User: The target is a eukaryotic E2 ubiquitin-conjugating enzyme.

Target sequence: MSTPARRRLIRDFKKLQQDPPSGISGAPCDNDIMKWSAVIFGPDDTAWEGGTFKLTMHFTEDYPNKPPVVKFVCRLFHPNVYADGGICLDILQNNWSPIYDIAAVLTSIQSLLCDPNPNSPANSEAARLFQENPREYHKRVQATVEASWT

Starting minibinder: SISDEELEILIKEIREQIKRFGINYSQFDFVVRMYQKSGVANRKDLRKFLRYILRRLQRRAPGMSPENREHFREFMNSPLVKRLMAERDDDDE

Folding the sequences together gives this model.
């Protein structure tokens, strides 16, 4: 059954296949184009380098007029990531635009790893360490990168 | 450039190295499967992923046993791995 949301997701997938952003991969789950798996690699030359972070994306029939729900599969130590893996990011909430596609969403999340927003804390301990104790923050990020391999 | 057959050899050998490092290779397997689902256009991105994994293993190599460290060093010096590591990403990627 082909709906506007499903047709748009097919286009987004084809674009992602043809021109994948660096360190980003994503595909629909078997048997459900409305549910995706994705991977974001920590950017080179950052504390997140070497991290391999799985995500899920759930779309509704209102896509692209409404954003997907995007979560990290595993808990991340990051100021803008909730304990359940949810992501506090403006384009996934009030600043969503139908112009954004899946590549744009994943690229924005990758950038968020290295550029936390202290004004949108989803993890108060991580936000506090980011602002008040950068050395300890980086130790916790390194532990997170190591855990992404387990 | 690296053929599909050579890429399959690299995948198998890198997976074995991850195992020798005591790292859970389920993440590696997941990414390889995702590349396979995404189609052949992602071969460049898969090779970039393999280089990224090897660079990470290189950073961890000093913590290995001497035997495993030597095994990894010999692997990194093999002609196929040298060809993989010598490839450039497209500069703006």
């Amino acid at each position: 059954m082909s709906t506007p949301a499903r047709r748009r997701l097919i286009r987004d997938f084809k674009k992602l296949q043809q021109d994948p952003p660096s360190g980003i991969s994503g595909a629909p789950c078997d048997n459900d184009i409305m549910k995706w798996s994705a991977v974001i690699f920590g950017p080179d030359d950052t504390a997140w380098e070497g991290g391999t972070f799985k995500l899920t994306m759930h779309f509704t029939e209102d896509y692209p007029n409404k954003p997907p729900v995007v979560k990290f599969v595993c808990r991340l130590f990051h100021p803008n990531v909730y304990a359940d893996g949810g992501i506090c990011l403006d384009i996934l909430q009030n600043n969503w635009s139908p112009i954004y596609d899946i590549a744009a969403v994943l690229t924005s999340i990758q950038s968020l790893l290295c550029d936390p927003n202290p004004n949108s804390p989803a993890n108060s301990e991580a936000a506090r360490l980011f602002q008040e104790n950068p050395r300890e923050y980086h130790k916790r990020v390194q532990a997170t990168v190591e855990a992404s391999w387990t | 450039s690296i053929s599909d057959e050579e890429l399959e050899i690299l995948i198998k050998e890198i997976r074995e190295q991850i195992k020798r490092f005591g790292i859970n290779y389920s993440q590696f397997d997941f990414v390889v499967r995702m590349y396979q689902k995404s189609g052949v256009a992602n071969r460049k991105d898969l090779r970039k992923f393999l280089r990224y994994i090897l660079r990470r293993l290189q950073r961890r190599a000093p913590g290995m046993s001497p035997e495993n460290r030597e095994h990894f060093r010999e692997f990194m010096n093999s002609p196929l791995v040298k060809r993989l590591m010598a490839e450039r990403d497209d500069d703006d990627e």

All structures and binding outcomes discussed here are computed predictions, not experimental measurements.

What does the swap Q27S do to the binder?

Expert: Predicted binding is essentially unchanged. Gln27, in the binder's second helix, hydrogen-bonds to the backbone of target Thr52 and Ser148 and rests against Lys54. Serine keeps a bond to Ser148 and engages target Trp149, where binder Tyr25 also replaces Ile23. The trade seems even, and the starting design remains the template for further swaps.

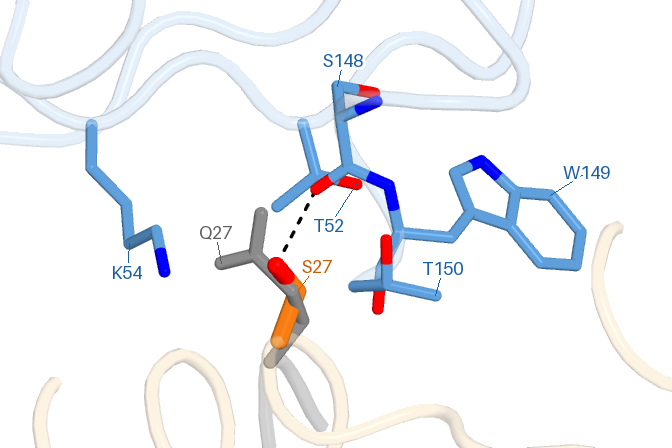
Q27S is shown with the old side chain in gray, the new one in orange, and target residues including Thr52, Lys54, Ser148 and Trp149 in blue. These views use one predicted model apiece and draw its polar contacts as dashes; the text goes by what most predictions agree on, which may be fewer bonds.

User: What about M34G together with Y52K?

Expert: This design ranks lower. Binder Met34, in helix 2, covers target Gly26, Ala27, Ser37 and Ala38, while binder Tyr52, in helix 3, hydrogen-bonds to the backbone of target Gly50. The variant has no reliable pose. Glycine may leave a gap and loosen the helix, but neither swap can be blamed alone.

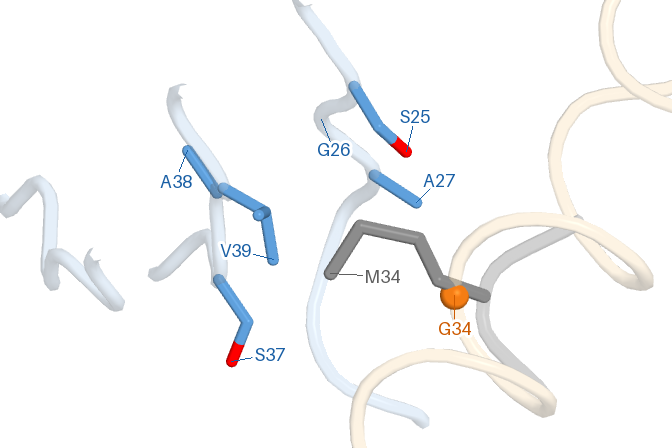
M34G is shown beside target Gly26, Ala27, Ser37 and Ala38.

User: How does R56G fare?

Expert: The modelled interaction gets weaker. Arg56, in binder helix 3, forms a salt bridge with target Glu146 and lies against Trp149. Glycine has no side chain for either job, which probably explains the loss, though the variant's placement is uncertain.

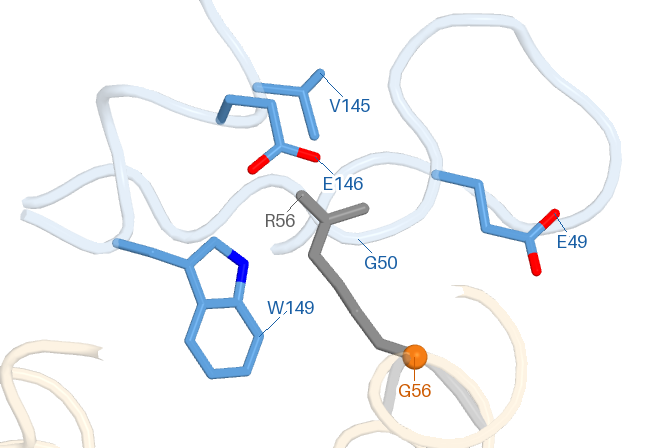
R56G, laid onto the template's pose, is shown near target Glu146 and Trp149.

User: And Q27I with S38Q?

Expert: Predicted binding is improved, and this design becomes the template. Binder Ile27 trades glutamine's hydrogen bonds for packing against target Thr52, Lys54 and Trp149. Further along helix 2, Ser38 bonds to target Gln17 through its backbone, whereas the longer Gln38 hydrogen-bonds to target Ser25 and the Gly26 backbone. Binder Phe49 and Tyr52 also meet Trp149 as Ile23 leaves it. Both nonpolar burial and longer polar reach may help, but their shares are not separated.

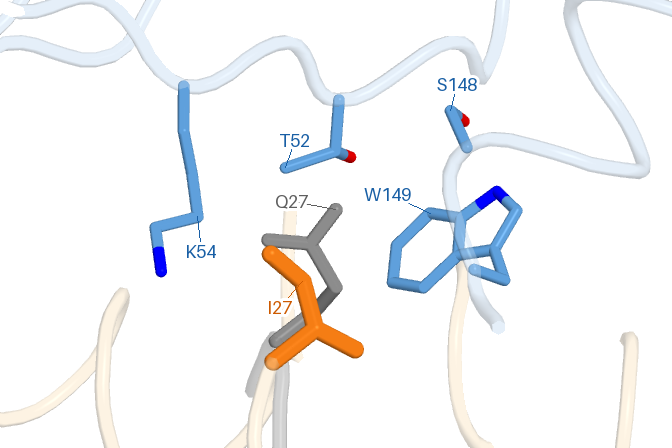
Q27I is shown among target Thr52, Lys54, Ser148 and Trp149.

User: What happens with K48S?

Expert: The design ranks about level with the template, which is kept. Lys48, in binder helix 3, pairs with target Asp44, and serine makes no lasting contact. That salt bridge seems to add little, as is common when water competes for the charges.

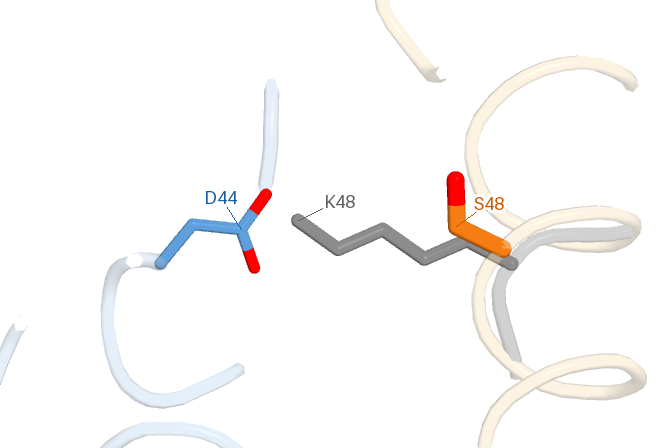
K48S is shown opposite target Asp44.

User: What does F30H do?

Expert: It is predicted to destabilize the complex. Phe30, in binder helix 2, sits against the target's strands at Ser37 and Lys54. With histidine, no dependable binding arrangement emerges. A smaller, more polar ring probably covers this surface less well.

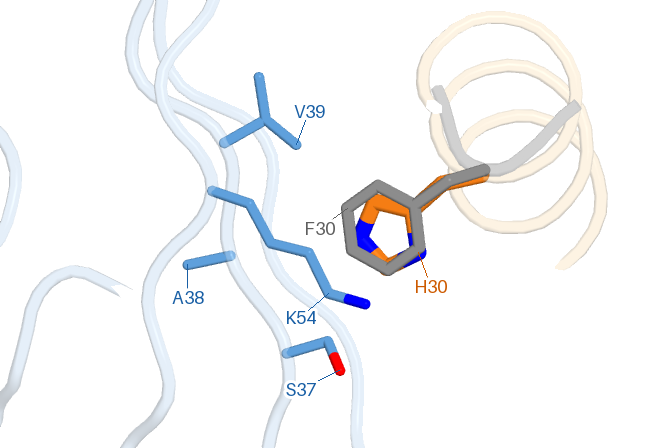
F30H is shown with target Ser37, Ala38, Val39 and Lys54.

User: How about D89E?

Expert: Predicted binding stays about the same, so the template does too. Asp89 lies in a binder loop without a persistent target contact. The longer glutamate comes near target Asp44, but the like charges carry no evident cost.

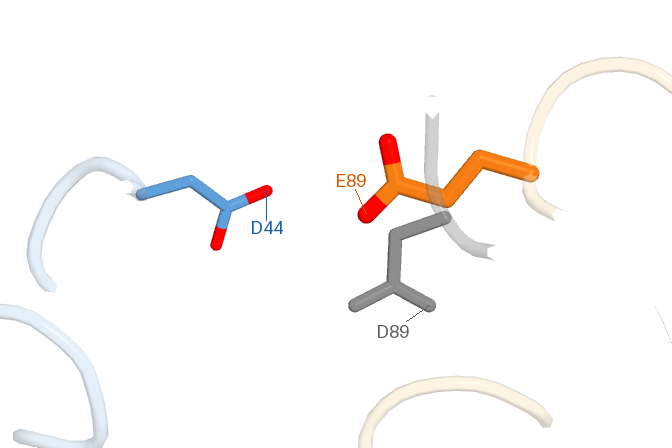
D89E is shown with target Asp44.

User: And K37I?

Expert: The ranking hardly moves, and the swap is not adopted. Lys37, in binder helix 2, touches target Ala27 and forms a salt bridge with Asp30. Isoleucine keeps only the Ala27 contact, suggesting that this charge pair is dispensable.

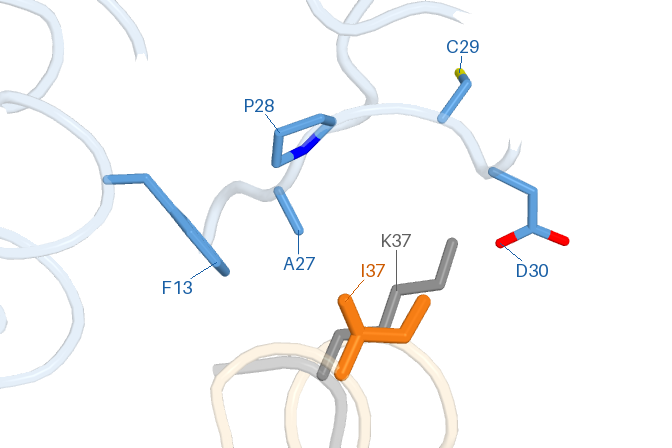
K37I is shown near target Ala27, Pro28 and Asp30.

User: What comes of I27A plus E93R?

Expert: The modelled interaction is about as strong as before, and the template stands. Binder Ala27 loses target Lys54, still touches Thr52 and Trp149, and adds a hydrogen bond between its backbone and that of Trp149. Binder Ile23 returns to that tryptophan as Phe49 and Tyr52 withdraw. Binder loop position 93 has no stable contact with either side chain. Bulk at position 27 thus looks optional, perhaps because a small residue lets the backbones approach.

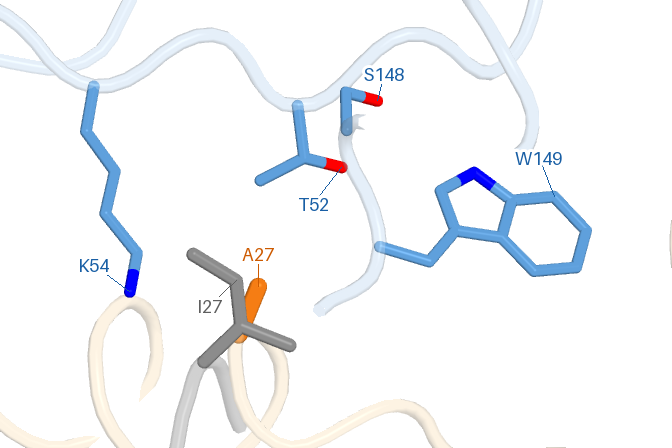
I27A is shown beside target Thr52, Lys54 and Trp149.

User: What is the effect of Y52Q?

Expert: This design ranks higher and becomes the template. Binder Tyr52 lies against target Gly50 and Trp149, while glutamine retains only Trp149. The contacts do not explain the gain, although a slimmer, flexible side chain may fit more easily here.

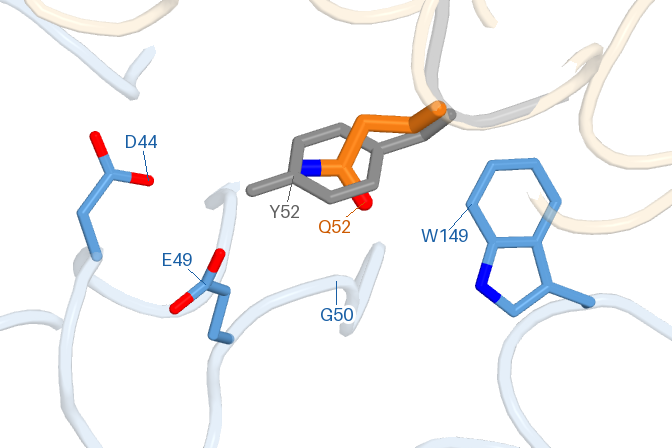
Y52Q is shown near target Gly50 and Trp149.

User: How does Y25N compare?

Expert: Predicted binding is reduced. Tyr25, in the binder loop before helix 2, leans on target Trp149, and asparagine holds no steady contact. Binder Gln52 also loses Trp149, though Arg56 gains a hydrogen bond to the backbone of target Gly50. Less cover for the tryptophan is the likely cost.

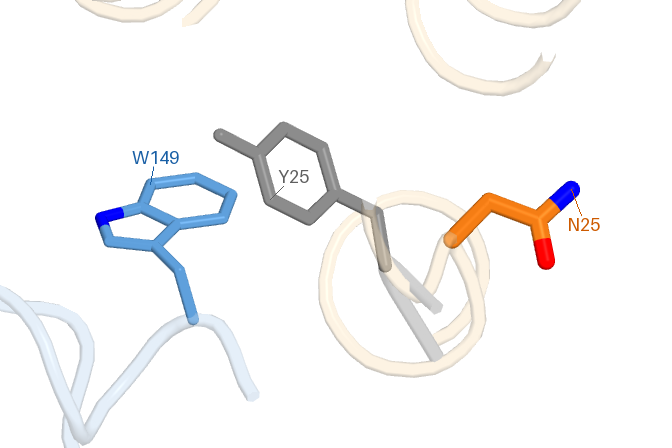
Y25N is shown next to target Trp149.

User: What about R56F?

Expert: It ranks far lower. Like binder Arg56, phenylalanine touches target Trp149 and Glu146, but it cannot form the salt bridge. New contacts from binder Phe30 to target Val39 and binder Val31 to target Phe41 do not compensate. Packing alone appears insufficient at position 56.

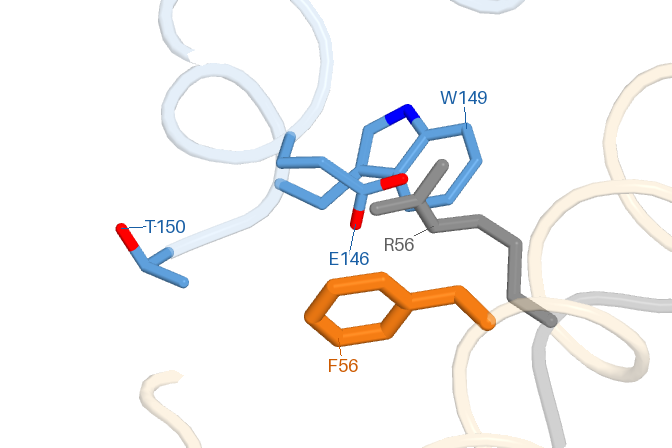
R56F is shown with target Glu146, Trp149 and Thr150.

User: And R56E?

Expert: The modelled interaction gets much weaker. Glutamate still touches target Trp149, but puts a negative charge beside Glu146, arginine's former partner. Binder Phe49 also loses Trp149, and binder Lys37 loses a bond to the backbone of target Pro28. Taken with glycine and phenylalanine, this points to a need for arginine's positive charge.

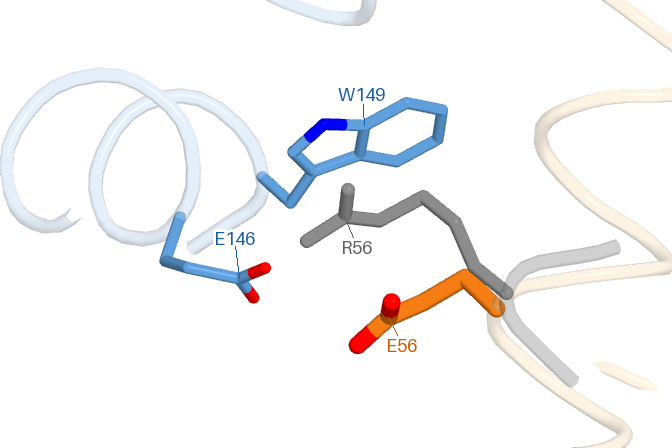
R56E is shown beside target Glu146 and Trp149.

User: What do V31Y and F49N do together?

Expert: They are predicted to destabilize the complex greatly. Val31, in binder helix 2, only grazes target Val39, Phe41 and Thr52, and tyrosine settles against Phe41. Phe49, in binder helix 3, spans target Phe41 and Trp149, but asparagine reaches only Phe41. Binder Gln52 also leaves Trp149, and the Arg56 salt bridge breaks. Crowding at 31, lost hydrophobic surface at 49, or both could be responsible.

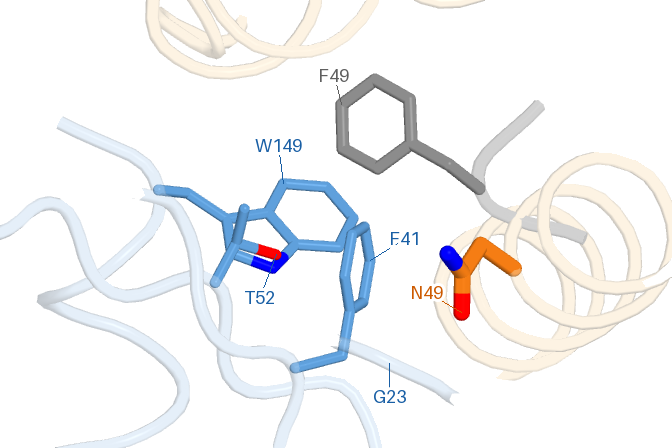
F49N is shown among target Gly23, Phe41, Thr52 and Trp149.

User: How does F30M turn out?

Expert: Predicted binding is sharply reduced. The binder gives up the ring that rests on target Ser37 and Lys54, and the variant cannot be placed with confidence. Since neither flexible methionine nor polar histidine substitutes, the site seems to prefer a broad, rigid, nonpolar face.

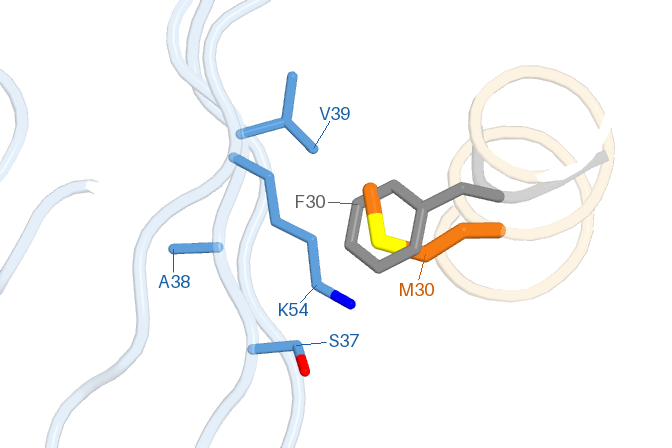
F30M is shown against target Ser37, Val39 and Lys54.

User: What does M34V do?

Expert: The modelled interaction gets much stronger, making this the template. Binder Met34 contacts target Gly26, Ala27, Ser37 and Ala38. Valine keeps Gly26 and Ser37 and exchanges the alanines for Ser25 and Val39. Binder Phe30 and Val31 now meet Val39 too, and binder Arg43 replaces Asn42 against target Pro20. A compact, branched side chain plausibly lets helix 2 sit more snugly on the strands.

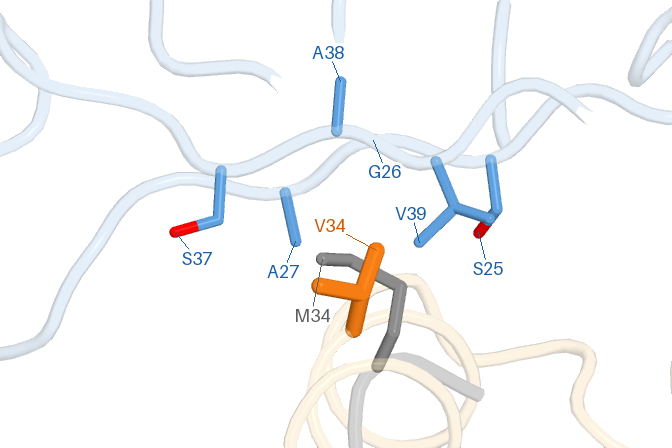
M34V is shown with target Ser25, Gly26, Ser37 and Val39.

User: And A41S with D45M?

Expert: That design ranks much lower. In a binder loop, Ala41 has no regular partner, while serine bonds to the backbone of target Gln17. Asp45, in binder helix 3, hydrogen-bonds to the backbone of target Gly23 and touches Phe41, and methionine keeps only Phe41. Binder Arg43 also loses target Pro20 and its bonds to the Pro21 and Ile24 backbone. Disruption of this polar network is a likely cause, though neither swap is tested alone.

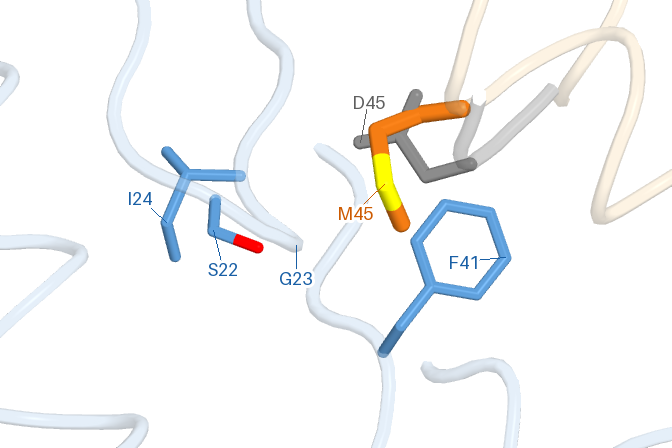
D45M is shown near target Ser22, Gly23, Ile24 and Phe41.

User: Which design is best overall?

Expert: The one carrying Q27I, M34V, S38Q and Y52Q. It ranks far higher than the start, and its interface is predicted with confidence.

Final sequence: SISDEELEILIKEIREQIKRFGINYSIFDFVVRVYQKQGVANRKDLRKFLRQILRRLQRRAPGMSPENREHFREFMNSPLVKRLMAERDDDDE

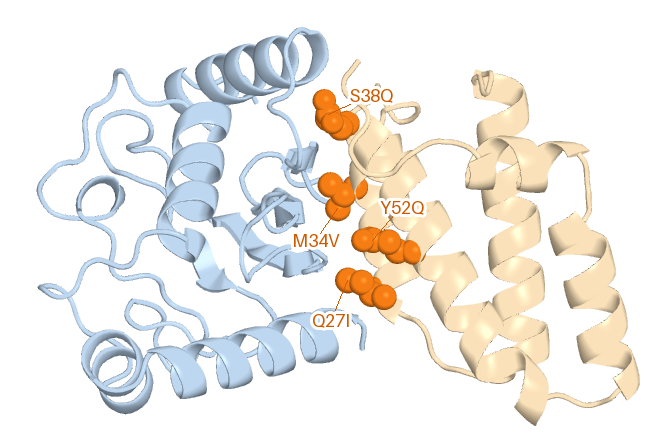
The final complex is shown with the target in pale blue, the binder in pale orange, and the side chains that differ from the start as orange spheres.

User: What does this target want from a binder?

Expert: The predictions favor close nonpolar packing over target Val39, Phe41 and Trp149. On the binder, that means a phenyl ring at 30, compact valine at 34, and Tyr25 against the tryptophan, where glutamine at 52 does better than tyrosine. Val31 and Phe49 are worth keeping, though they are only tested together.

Around that core, they favor binder Arg56 paired with target Glu146. Paired swaps also suggest value in hydrogen bonds from binder Gln38, Arg43 and Asp45 to the target stretch from Leu16 to Ser25. Binder position 27 accepts varied side chains, and the salt bridges from Lys37 and Lys48 each appear optional.

For predicted binding, avoid neutral or acidic residues at binder position 56, replacing the hydrophobic rings at 25 and 30, and changes that uncover target Trp149 or break the hydrogen bonds around target Gly23.